Student: The target is the bacterial small ribosomal subunit protein bS18, and the binder is a minibinder of 72 residues.
Target sequence: MKKQRTNRSRRHSTPESRRRVDINAEAIDFRNTDLLRKFTTESGRILPRRITGMPAKLHRKLTQEIKRARNLLLLK
Starting binder sequence: GPMKLENLSPKNRIFYRNYRRQYRIIRRRAAREGMSKEELDQALADAAWDLAHAAGSDDAYDIEDLVERELQ

Computed backbone of the complex, before any changes:
């Protein structure tokens, strides 16, 4: 017997004003600068994981690829 | 390669010192309260990213890893 729960969550991870993109590790790549920019501030700083809502492993990869893109002058 | 203590920039040296202190506090709290691994990892990451923001650094994971290597 399945139960349906409609319990509202008060968490403010990815709110309705910011769209979640299906993010697998293959999409997180230094060449995909449009995607990487979605996870930086206007000044180019990397958003923390609690803001992005990403699993820790993906967020670590995101950070690595952003830094790689910066080193290659593909991101500011 | 892995970030090393002797190569820290001035801002990352301050960040490292502050994070090392929080790391010890958080791990002591985790042991006292029976925190799960996921809860501990999130608490350590949140502290690192808050302190990185205060220092103007994007090196939160590098400093986390450095402190882990030193305090293991």
């Amino acid at each position: 017997m399945k139960k349906q729960r409609t319990n509202r969550s008060r968490r403010h991870s990815t709110p309705e004003s910011r769209r979640r993109v299906d993010i697998n590790a293959e999409a997180i790549d230094f060449r995909n600068t449009d995607l990487l920019r979605k996870f930086t501030t206007e000044s180019g700083r990397i958003l923390p994981r609690r803001i992005t809502g990403m699993p820790a492993k993906l967020h670590r990869k995101l950070t690595q690829e952003i830094k790689r893109a910066r080193n290659l002058l593909l991101l500011k | 390669g892995p970030m090393k203590l002797e190569n820290l920039s001035p801002k990352n040296r301050i960040f490292y010192r502050n994070y090392r202190r929080q790391y010890r506090i958080i791990r002591r709290r985790a042991a006292r309260e029976g925190m799960s691994k996921e809860e501990l990892d999130q608490a350590l990451a949140d502290a690192a990213w808050d302190l990185a923001h205060a220092a103007g650094s994007d090196d939160a994971y590098d400093i986390e890893d450095l402190v882990e290597r030193e305090l293991q």
Every structure here, and every verdict on whether a change helps or hurts binding, is a computed prediction that no experiment has checked.

Student: Trial 1 combines S57A + D58H + Y61N, two loop positions and one at the start of helix 3. Claim: this variant is a better binder than the parent, here the starting design. Agree or disagree?

Tutor: Disagree; it is predicted to bind far worse, so the parent stays. In the parent, the binder's D58 forms salt bridges with the target's R45 and R70 and packs on I46, while Y61 packs on the target's H59, R60 and T63 and hydrogen-bonds to H59. S57 only grazes R45. With all three changed, the model finds no placement it trusts. Losing D58's negative charge and Y61's aromatic ring may both matter, but the trial can't separate them.

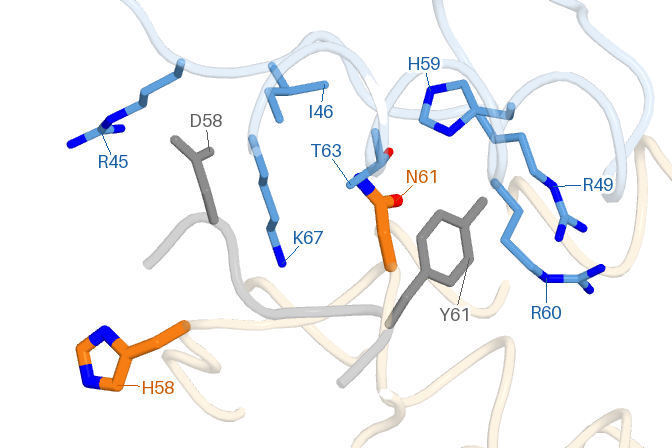
Y61N and D58H in close-up, with the old side chains gray, the new ones orange and target residues including R45, I46, H59, R60 and T63 blue. These views use one predicted model apiece and draw its polar contacts as dashes; the text follows the consensus of the predictions, so the two can differ.

Student: Trial 2 is D62E, in helix 3. How does it alter the way the binder recognises the target?

Tutor: Recognition is predicted to improve by a wide margin, so E62 joins the parent. D62 forms a salt bridge with the target's K67, and E62 forms the same one. Glutamate keeps the charge on a slightly longer side chain, but the listed contact is identical, so the contacts don't explain the size of the gain.

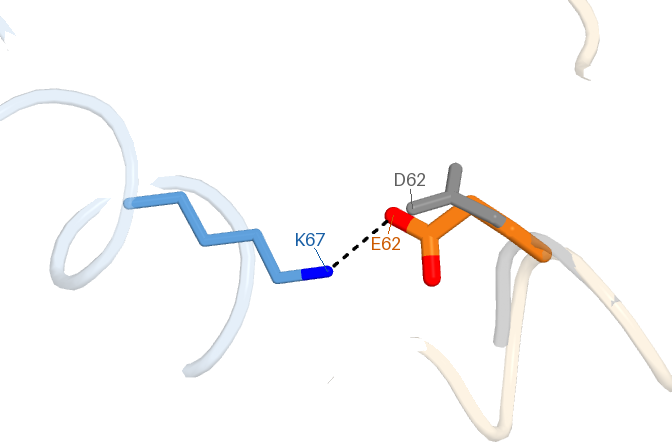
D62E in close-up with the target's K67.

Student: Trial 3 is D58W, in the loop before helix 3. Does it impair binding to the target?

Tutor: Yes, binding is predicted to be badly impaired, and the parent keeps D58. That aspartate pairs with the target's R70, packs on R45 and I46, and hydrogen-bonds to the backbone of I46. With W58 the model has no reliable placement. A likely reason is charge: tryptophan is bulky and neutral, so it can't form a salt bridge with an arginine.

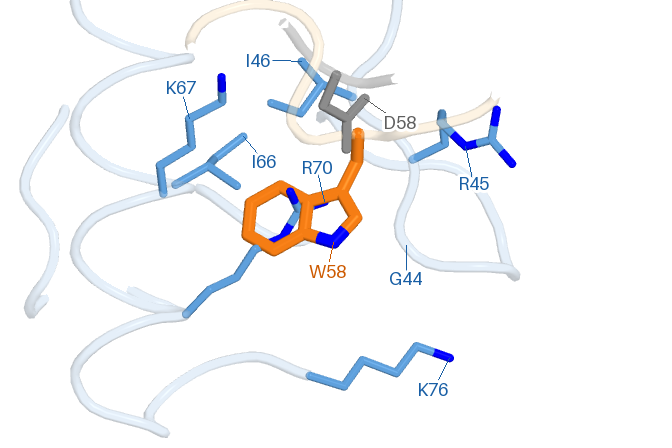
D58W laid onto the earlier design's pose, with target residues including R45, I46, K67 and R70.

Student: Trial 4 is D50Q, in helix 2. Would this variant be preferred over the parent for engaging the target?

Tutor: No, the parent is predicted to bind far better, and D50 stays. D50 forms a salt bridge with the target's R50. Q50 has no lasting contact with the target, and the whole pose moves. Glutamine is close in size to aspartate but uncharged, so the lost charge is the probable cause.

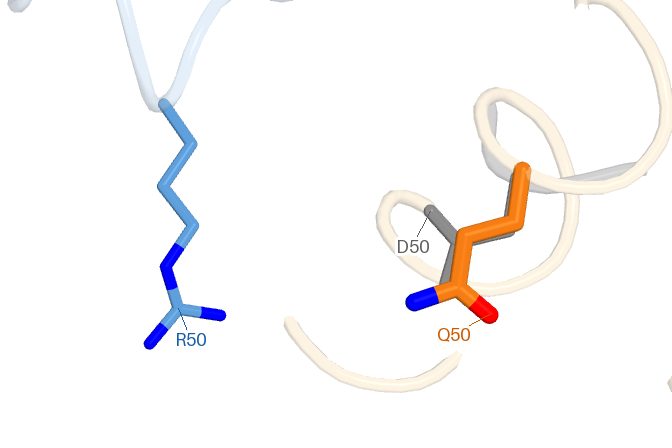
D50Q in close-up with the target's R50.

Student: Trial 5 is A52F + S57D + D59N, one change in helix 2 and two in the loop. Claim: it is a better binder than the parent. Agree or disagree?

Tutor: Disagree; it is predicted to bind far worse, and none of the three is kept. A52 has no lasting contact, whereas F52 packs on the target's T41, R45, I46 and P48. Yet the pose shifts: D59's salt bridge with K67 fades to a graze at N59, D46 loses its salt bridge with R50, and W49 no longer packs on I46. One inference is that the new phenylalanine contacts don't make up for those losses. Which substitution is to blame stays open.

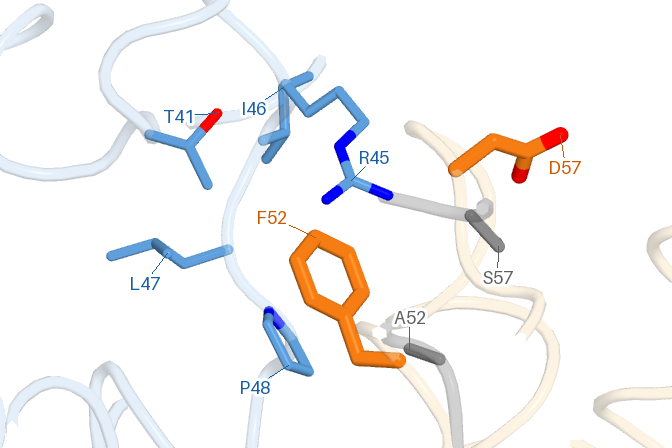
A52F and S57D, with the old binder laid onto the new pose and target residues including T41, R45, I46 and P48.

Student: Trial 6 is A52E + Y61E + D65P, the first in helix 2 and the others in helix 3. How does it alter recognition of the target?

Tutor: Recognition is predicted to worsen greatly, so the parent is unchanged. Y61 packs on the target's H59, R60 and T63, and D65 forms a salt bridge with R60. After the triple change the model can't place the binder with any confidence. E61 lacks the aromatic ring and P65 lacks the charge, and either could be responsible.

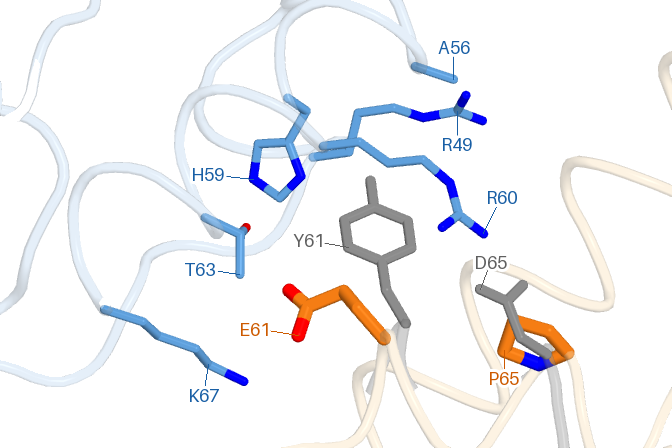
Y61E and D65P laid onto the earlier design's pose, with target residues including H59, R60 and T63.

Student: Trial 7 is D46Y + D50N + D58E, two changes in helix 2 and one in the loop. Does it impair binding?

Tutor: Yes, severe impairment is predicted, and the parent stands. D46 and D50 both form salt bridges with the target's R50, and D58 pairs with R70. The variant has no dependable pose. Y46 and N50 remove two negative charges facing an arginine, which probably hurts; E58 keeps its charge, and its own effect can't be read from this mix.

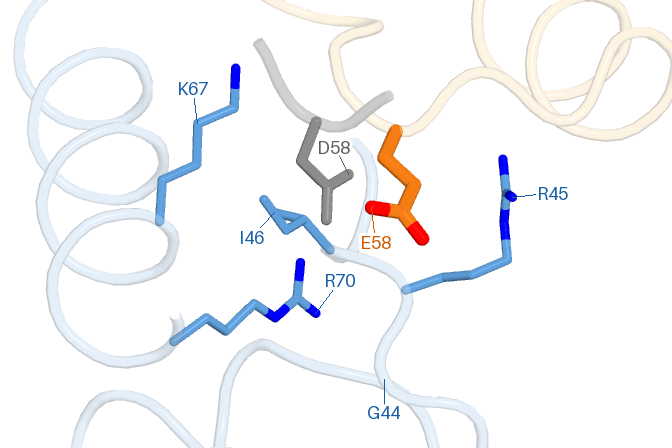
D58E in close-up with target residues including R45, I46, K67 and R70.

Student: Trial 8 is Q42M, in helix 2. Would it be preferred over the parent?

Tutor: No; neither is predicted to bind better, so the parent keeps Q42. Q42 hydrogen-bonds to the target's R49, whereas M42 packs on R49 and R50. Elsewhere, D41 gains a salt bridge with R49 while D50 loses its own with R50. Gains and losses may simply offset each other.

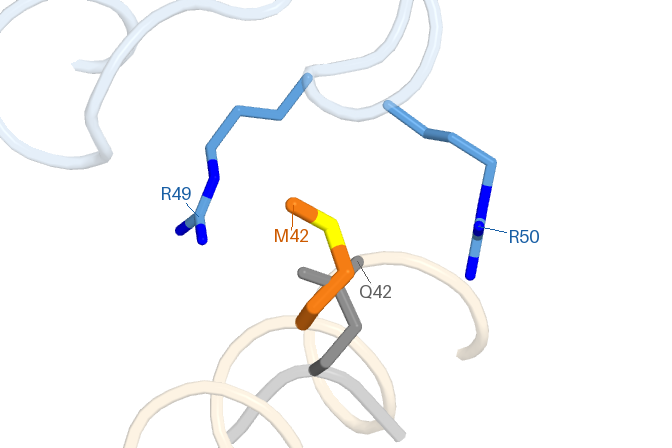
Q42M in close-up with the target's R49 and R50.

Student: Trial 9 is E62K, at the helix 3 position changed earlier. Claim: it is a better binder than the parent. Agree or disagree?

Tutor: Disagree; it is predicted to bind far worse, and E62 stays. E62 forms a salt bridge with the target's K67. K62 leaves the model without a convincing pose, probably because two positive charges would face each other in the parent's arrangement.

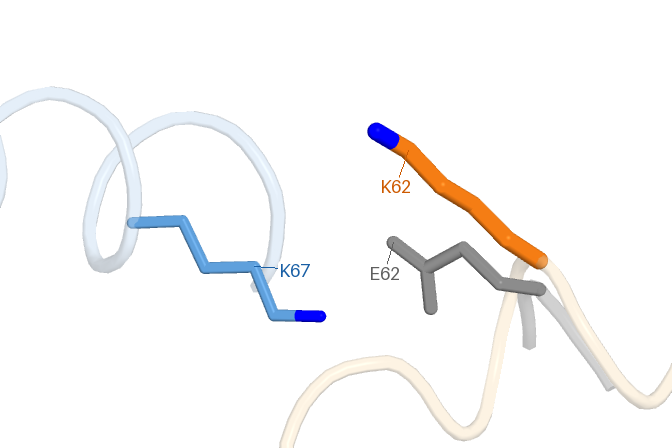
E62K laid onto the earlier design's pose, with the target's K67.

Student: Trial 10 is Q42N + D46P + D65S, two changes in helix 2 and one in helix 3. How does it alter recognition?

Tutor: Recognition is predicted to worsen greatly, and nothing carries over. The parent's Q42 hydrogen-bonds to the target's R49, D46 forms a salt bridge with R50, and D65 does so with R60. The variant has no trustworthy pose. Two acids are gone, and proline often disrupts a helix, so N42 can't be judged from this trial.

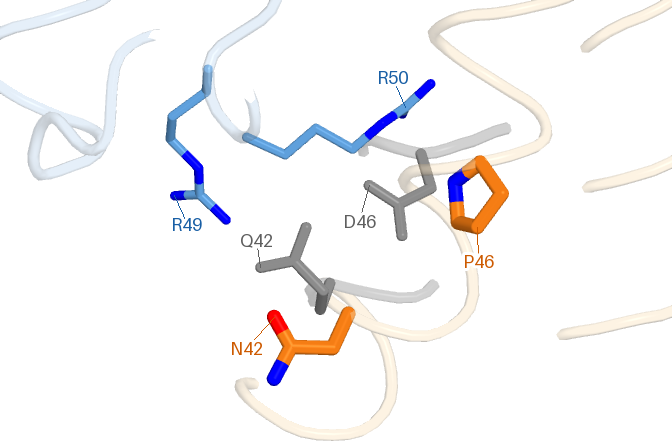
Q42N and D46P laid onto the earlier design's pose, with the target's R49 and R50.

Student: Trial 11 is Q42M + E62D + E64Q, one change in helix 2 and two in helix 3. Does it impair binding?

Tutor: No; binding is predicted to be left about as it was, and the parent remains. M42 packs on the target's R50, and D62 keeps the salt bridge with K67. Q64, being neutral, loses E64's salt bridge with R60. As a set the three roughly cancel out, though any one could still help or harm.

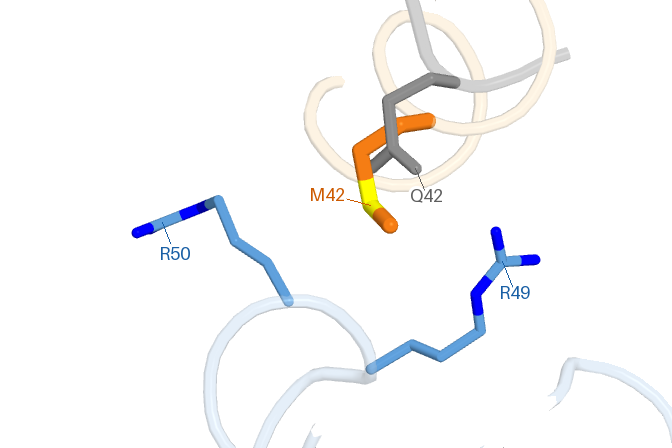
Q42M in close-up with the target's R49 and R50.

Student: Trial 12 is D65P alone, in helix 3. Would it be preferred over the parent?

Tutor: No, the parent is predicted to bind far better, so D65 stays. D65 forms a salt bridge with the target's R60, and with P65 no credible pose remains. Proline has no charge to offer and fits poorly inside a helix; either could explain the loss.

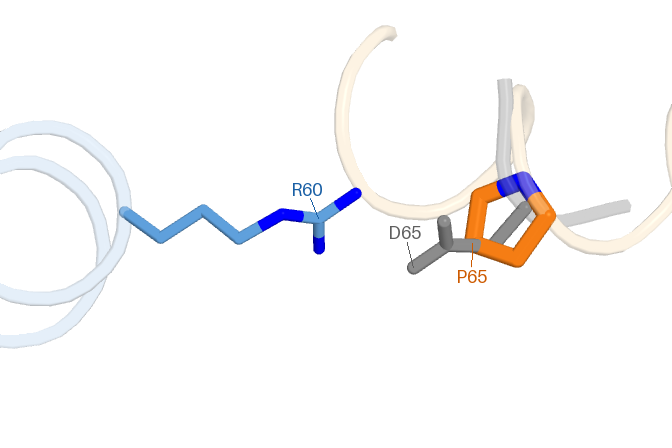
D65P laid onto the earlier design's pose, with the target's R60.

Student: Trial 13 is H53E, in helix 2. Claim: it is a better binder than the parent. Agree or disagree?

Tutor: Agree, it is predicted to bind better, and E53 joins E62 in the parent. Both H53 and E53 only graze the target's R45, and Q42's hydrogen bond to R49 disappears. An acid near an arginine is plausible on charge, but the contacts don't account for the gain.

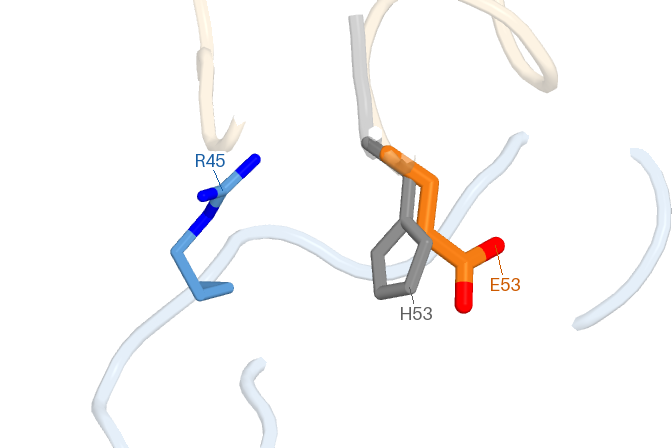
H53E in close-up with the target's R45.

Student: Trial 14 is D50Q + S57Q + D65W, spread over helix 2, the loop and helix 3. How does it alter recognition?

Tutor: Recognition is predicted to worsen greatly, and the parent holds. D50 and D65 form salt bridges with the target's R50 and R60, and the backbone of S57 hydrogen-bonds to R45. The model can't settle the variant on the target. Removing two acids that face arginines probably contributes, but the share of Q57 is unknown.

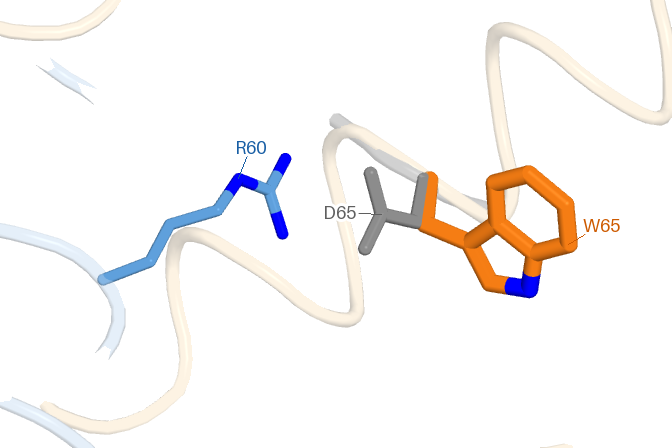
D65W laid onto the earlier design's pose, with the target's R60.

Student: Trial 15 is S57Q alone, in the loop. Does it impair binding?

Tutor: Yes, strong impairment is predicted, so S57 stays. The parent's contact here is a hydrogen bond from the binder's backbone to the target's R45, not from the serine side chain. The variant has no pose to rely on. Glutamine is larger, but the contacts don't show why that should cost so much.

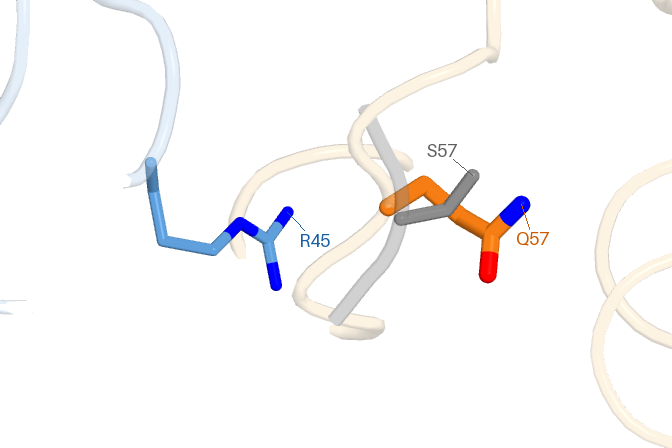
S57Q laid onto the earlier design's pose, with the target's R45.

Student: Trial 16 is R13Y + Q42N + E62R, one change in each of the three helices. Would it be preferred over the parent?

Tutor: Yes, it is predicted to bind better, and all three enter the parent. Position 13 has no lasting contact before or after. N42 packs on the target's R49 and hydrogen-bonds to the backbone of A56, where Q42 only grazed R49. R62 gives up the salt bridge with K67. The pose shifts: A45 now packs on A56, W49 reaches T63, and D46 pairs with R49 instead of R50, while D58 loses contacts with R45 and I46. N42's small polar side chain seems to suit its new place, but the trial doesn't isolate it.

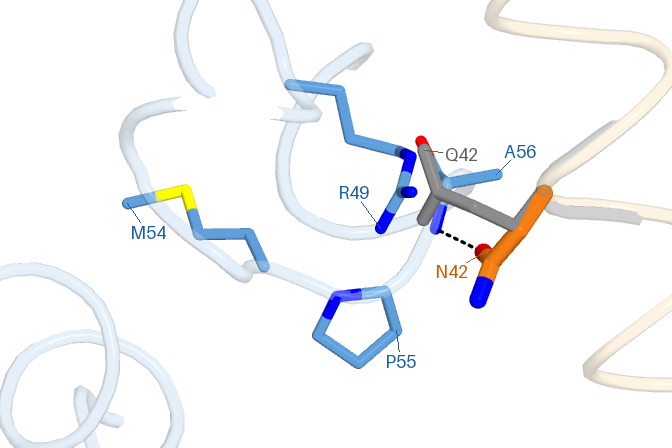
Q42N, with the old binder laid onto the new pose and the target's R49, M54, P55 and A56.

Student: Trial 17 is R21I + N42F + W49F, one change in helix 1 and two in helix 2. Claim: it is a better binder than the parent. Agree or disagree?

Tutor: Disagree; it is predicted to bind far worse, and the parent is kept. R21 has no lasting contact with the target. N42 packs on R49 and hydrogen-bonds to the backbone of A56, and W49 packs on I46, P48, H59 and T63. The variant has no firm pose. F42 can't make that side-chain hydrogen bond and F49 is smaller than tryptophan, so either may contribute.

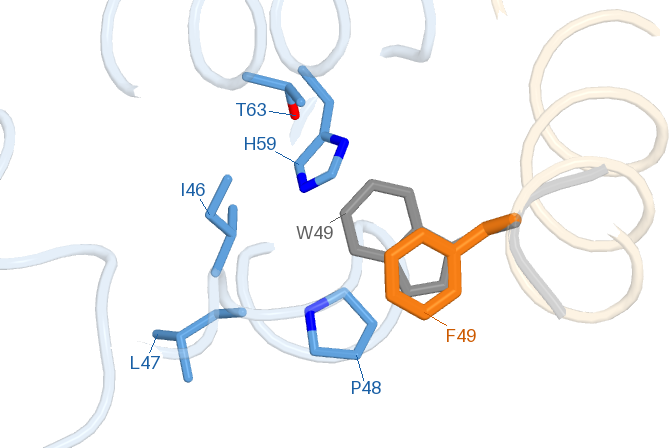
W49F laid onto the earlier design's pose, with target residues I46, L47, P48, H59 and T63.

Student: Trial 18 is E38D, near the start of helix 2. How does it alter recognition?

Tutor: Recognition is predicted to be essentially unchanged, so E38 stays. E38 only brushes the target's P55, and the shorter D38 loses even that. So slight a contact probably contributes little.

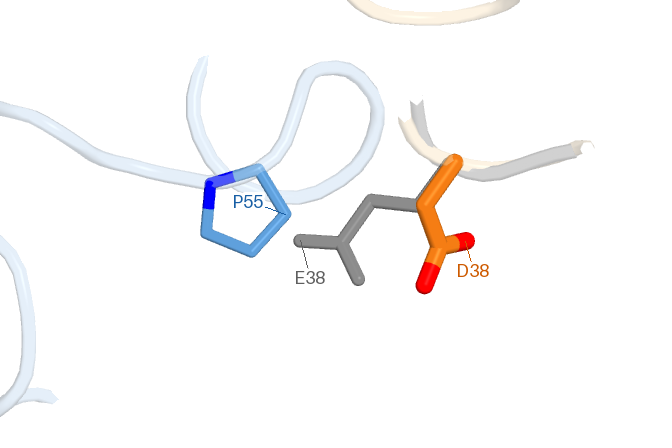
E38D in close-up with the target's P55.

Student: Trial 19 is Y61A, at the start of helix 3. Does it impair binding?

Tutor: Yes, severe impairment is predicted, and Y61 stays. Y61 packs on the target's R60, T63 and Q64 and hydrogen-bonds to T63. A61 keeps only the backbone hydrogen bond to R60, and the pose shifts. Alanine is too small to replace the ring's packing, which is the likely reason.

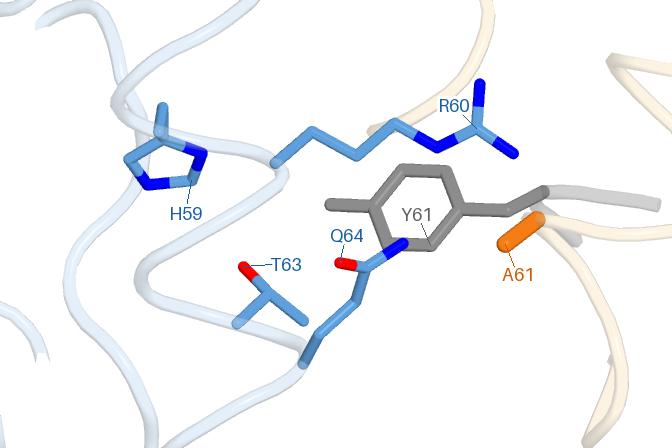
Y61A in close-up with the target's H59, R60, T63 and Q64.

Student: Which design comes out best overall?

Tutor: The parent from trial 16, which carries R13Y + Q42N + H53E + D62R relative to the start. It is predicted to bind far better than the starting design.
Final binder sequence: GPMKLENLSPKNYIFYRNYRRQYRIIRRRAAREGMSKEELDNALADAAWDLAEAAGSDDAYRIEDLVERELQ

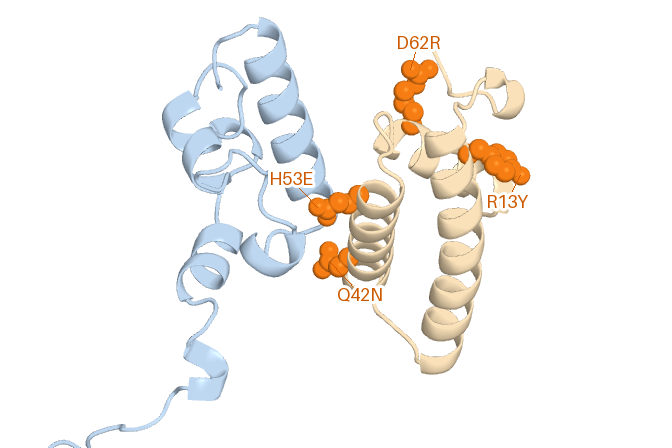
The whole final complex, with the target pale blue, the binder pale orange and the side chains that differ from the start shown as orange spheres.

Student: So what does this target want from a binder?

Tutor: The predictions favor acids facing its arginines. D50 opposite R50 and D65 opposite R60 are the clearest cases, since D50Q and D65P each fail alone. D46, which pairs with R49 in the final pose, probably belongs with them, but it was only changed in company.

They also favor aromatic side chains in helices 2 and 3. Y61 should stay large and aromatic, as Y61A shows. W49, packed on I46, P48, H59 and T63, looks best left as tryptophan, though W49F was only tried alongside other changes. Between them, a small residue such as A45 fits against A56, and N42 suits R49 and A56 in the final pose; methionine at 42 was neutral in the earlier one.

The loop calls for caution. S57Q and D58W each fail alone, although D58's contacts with R45 and I46 are gone from the final pose. Position 62 depends on context: glutamate beat aspartate and lysine failed, yet arginine was accepted as part of a trio that shifted the pose.

What to avoid, then, is neutralising D50 or D65, trimming Y61, or putting proline at 65. And a new contact is no guarantee: F52 gained several within a variant that was still predicted to bind far worse.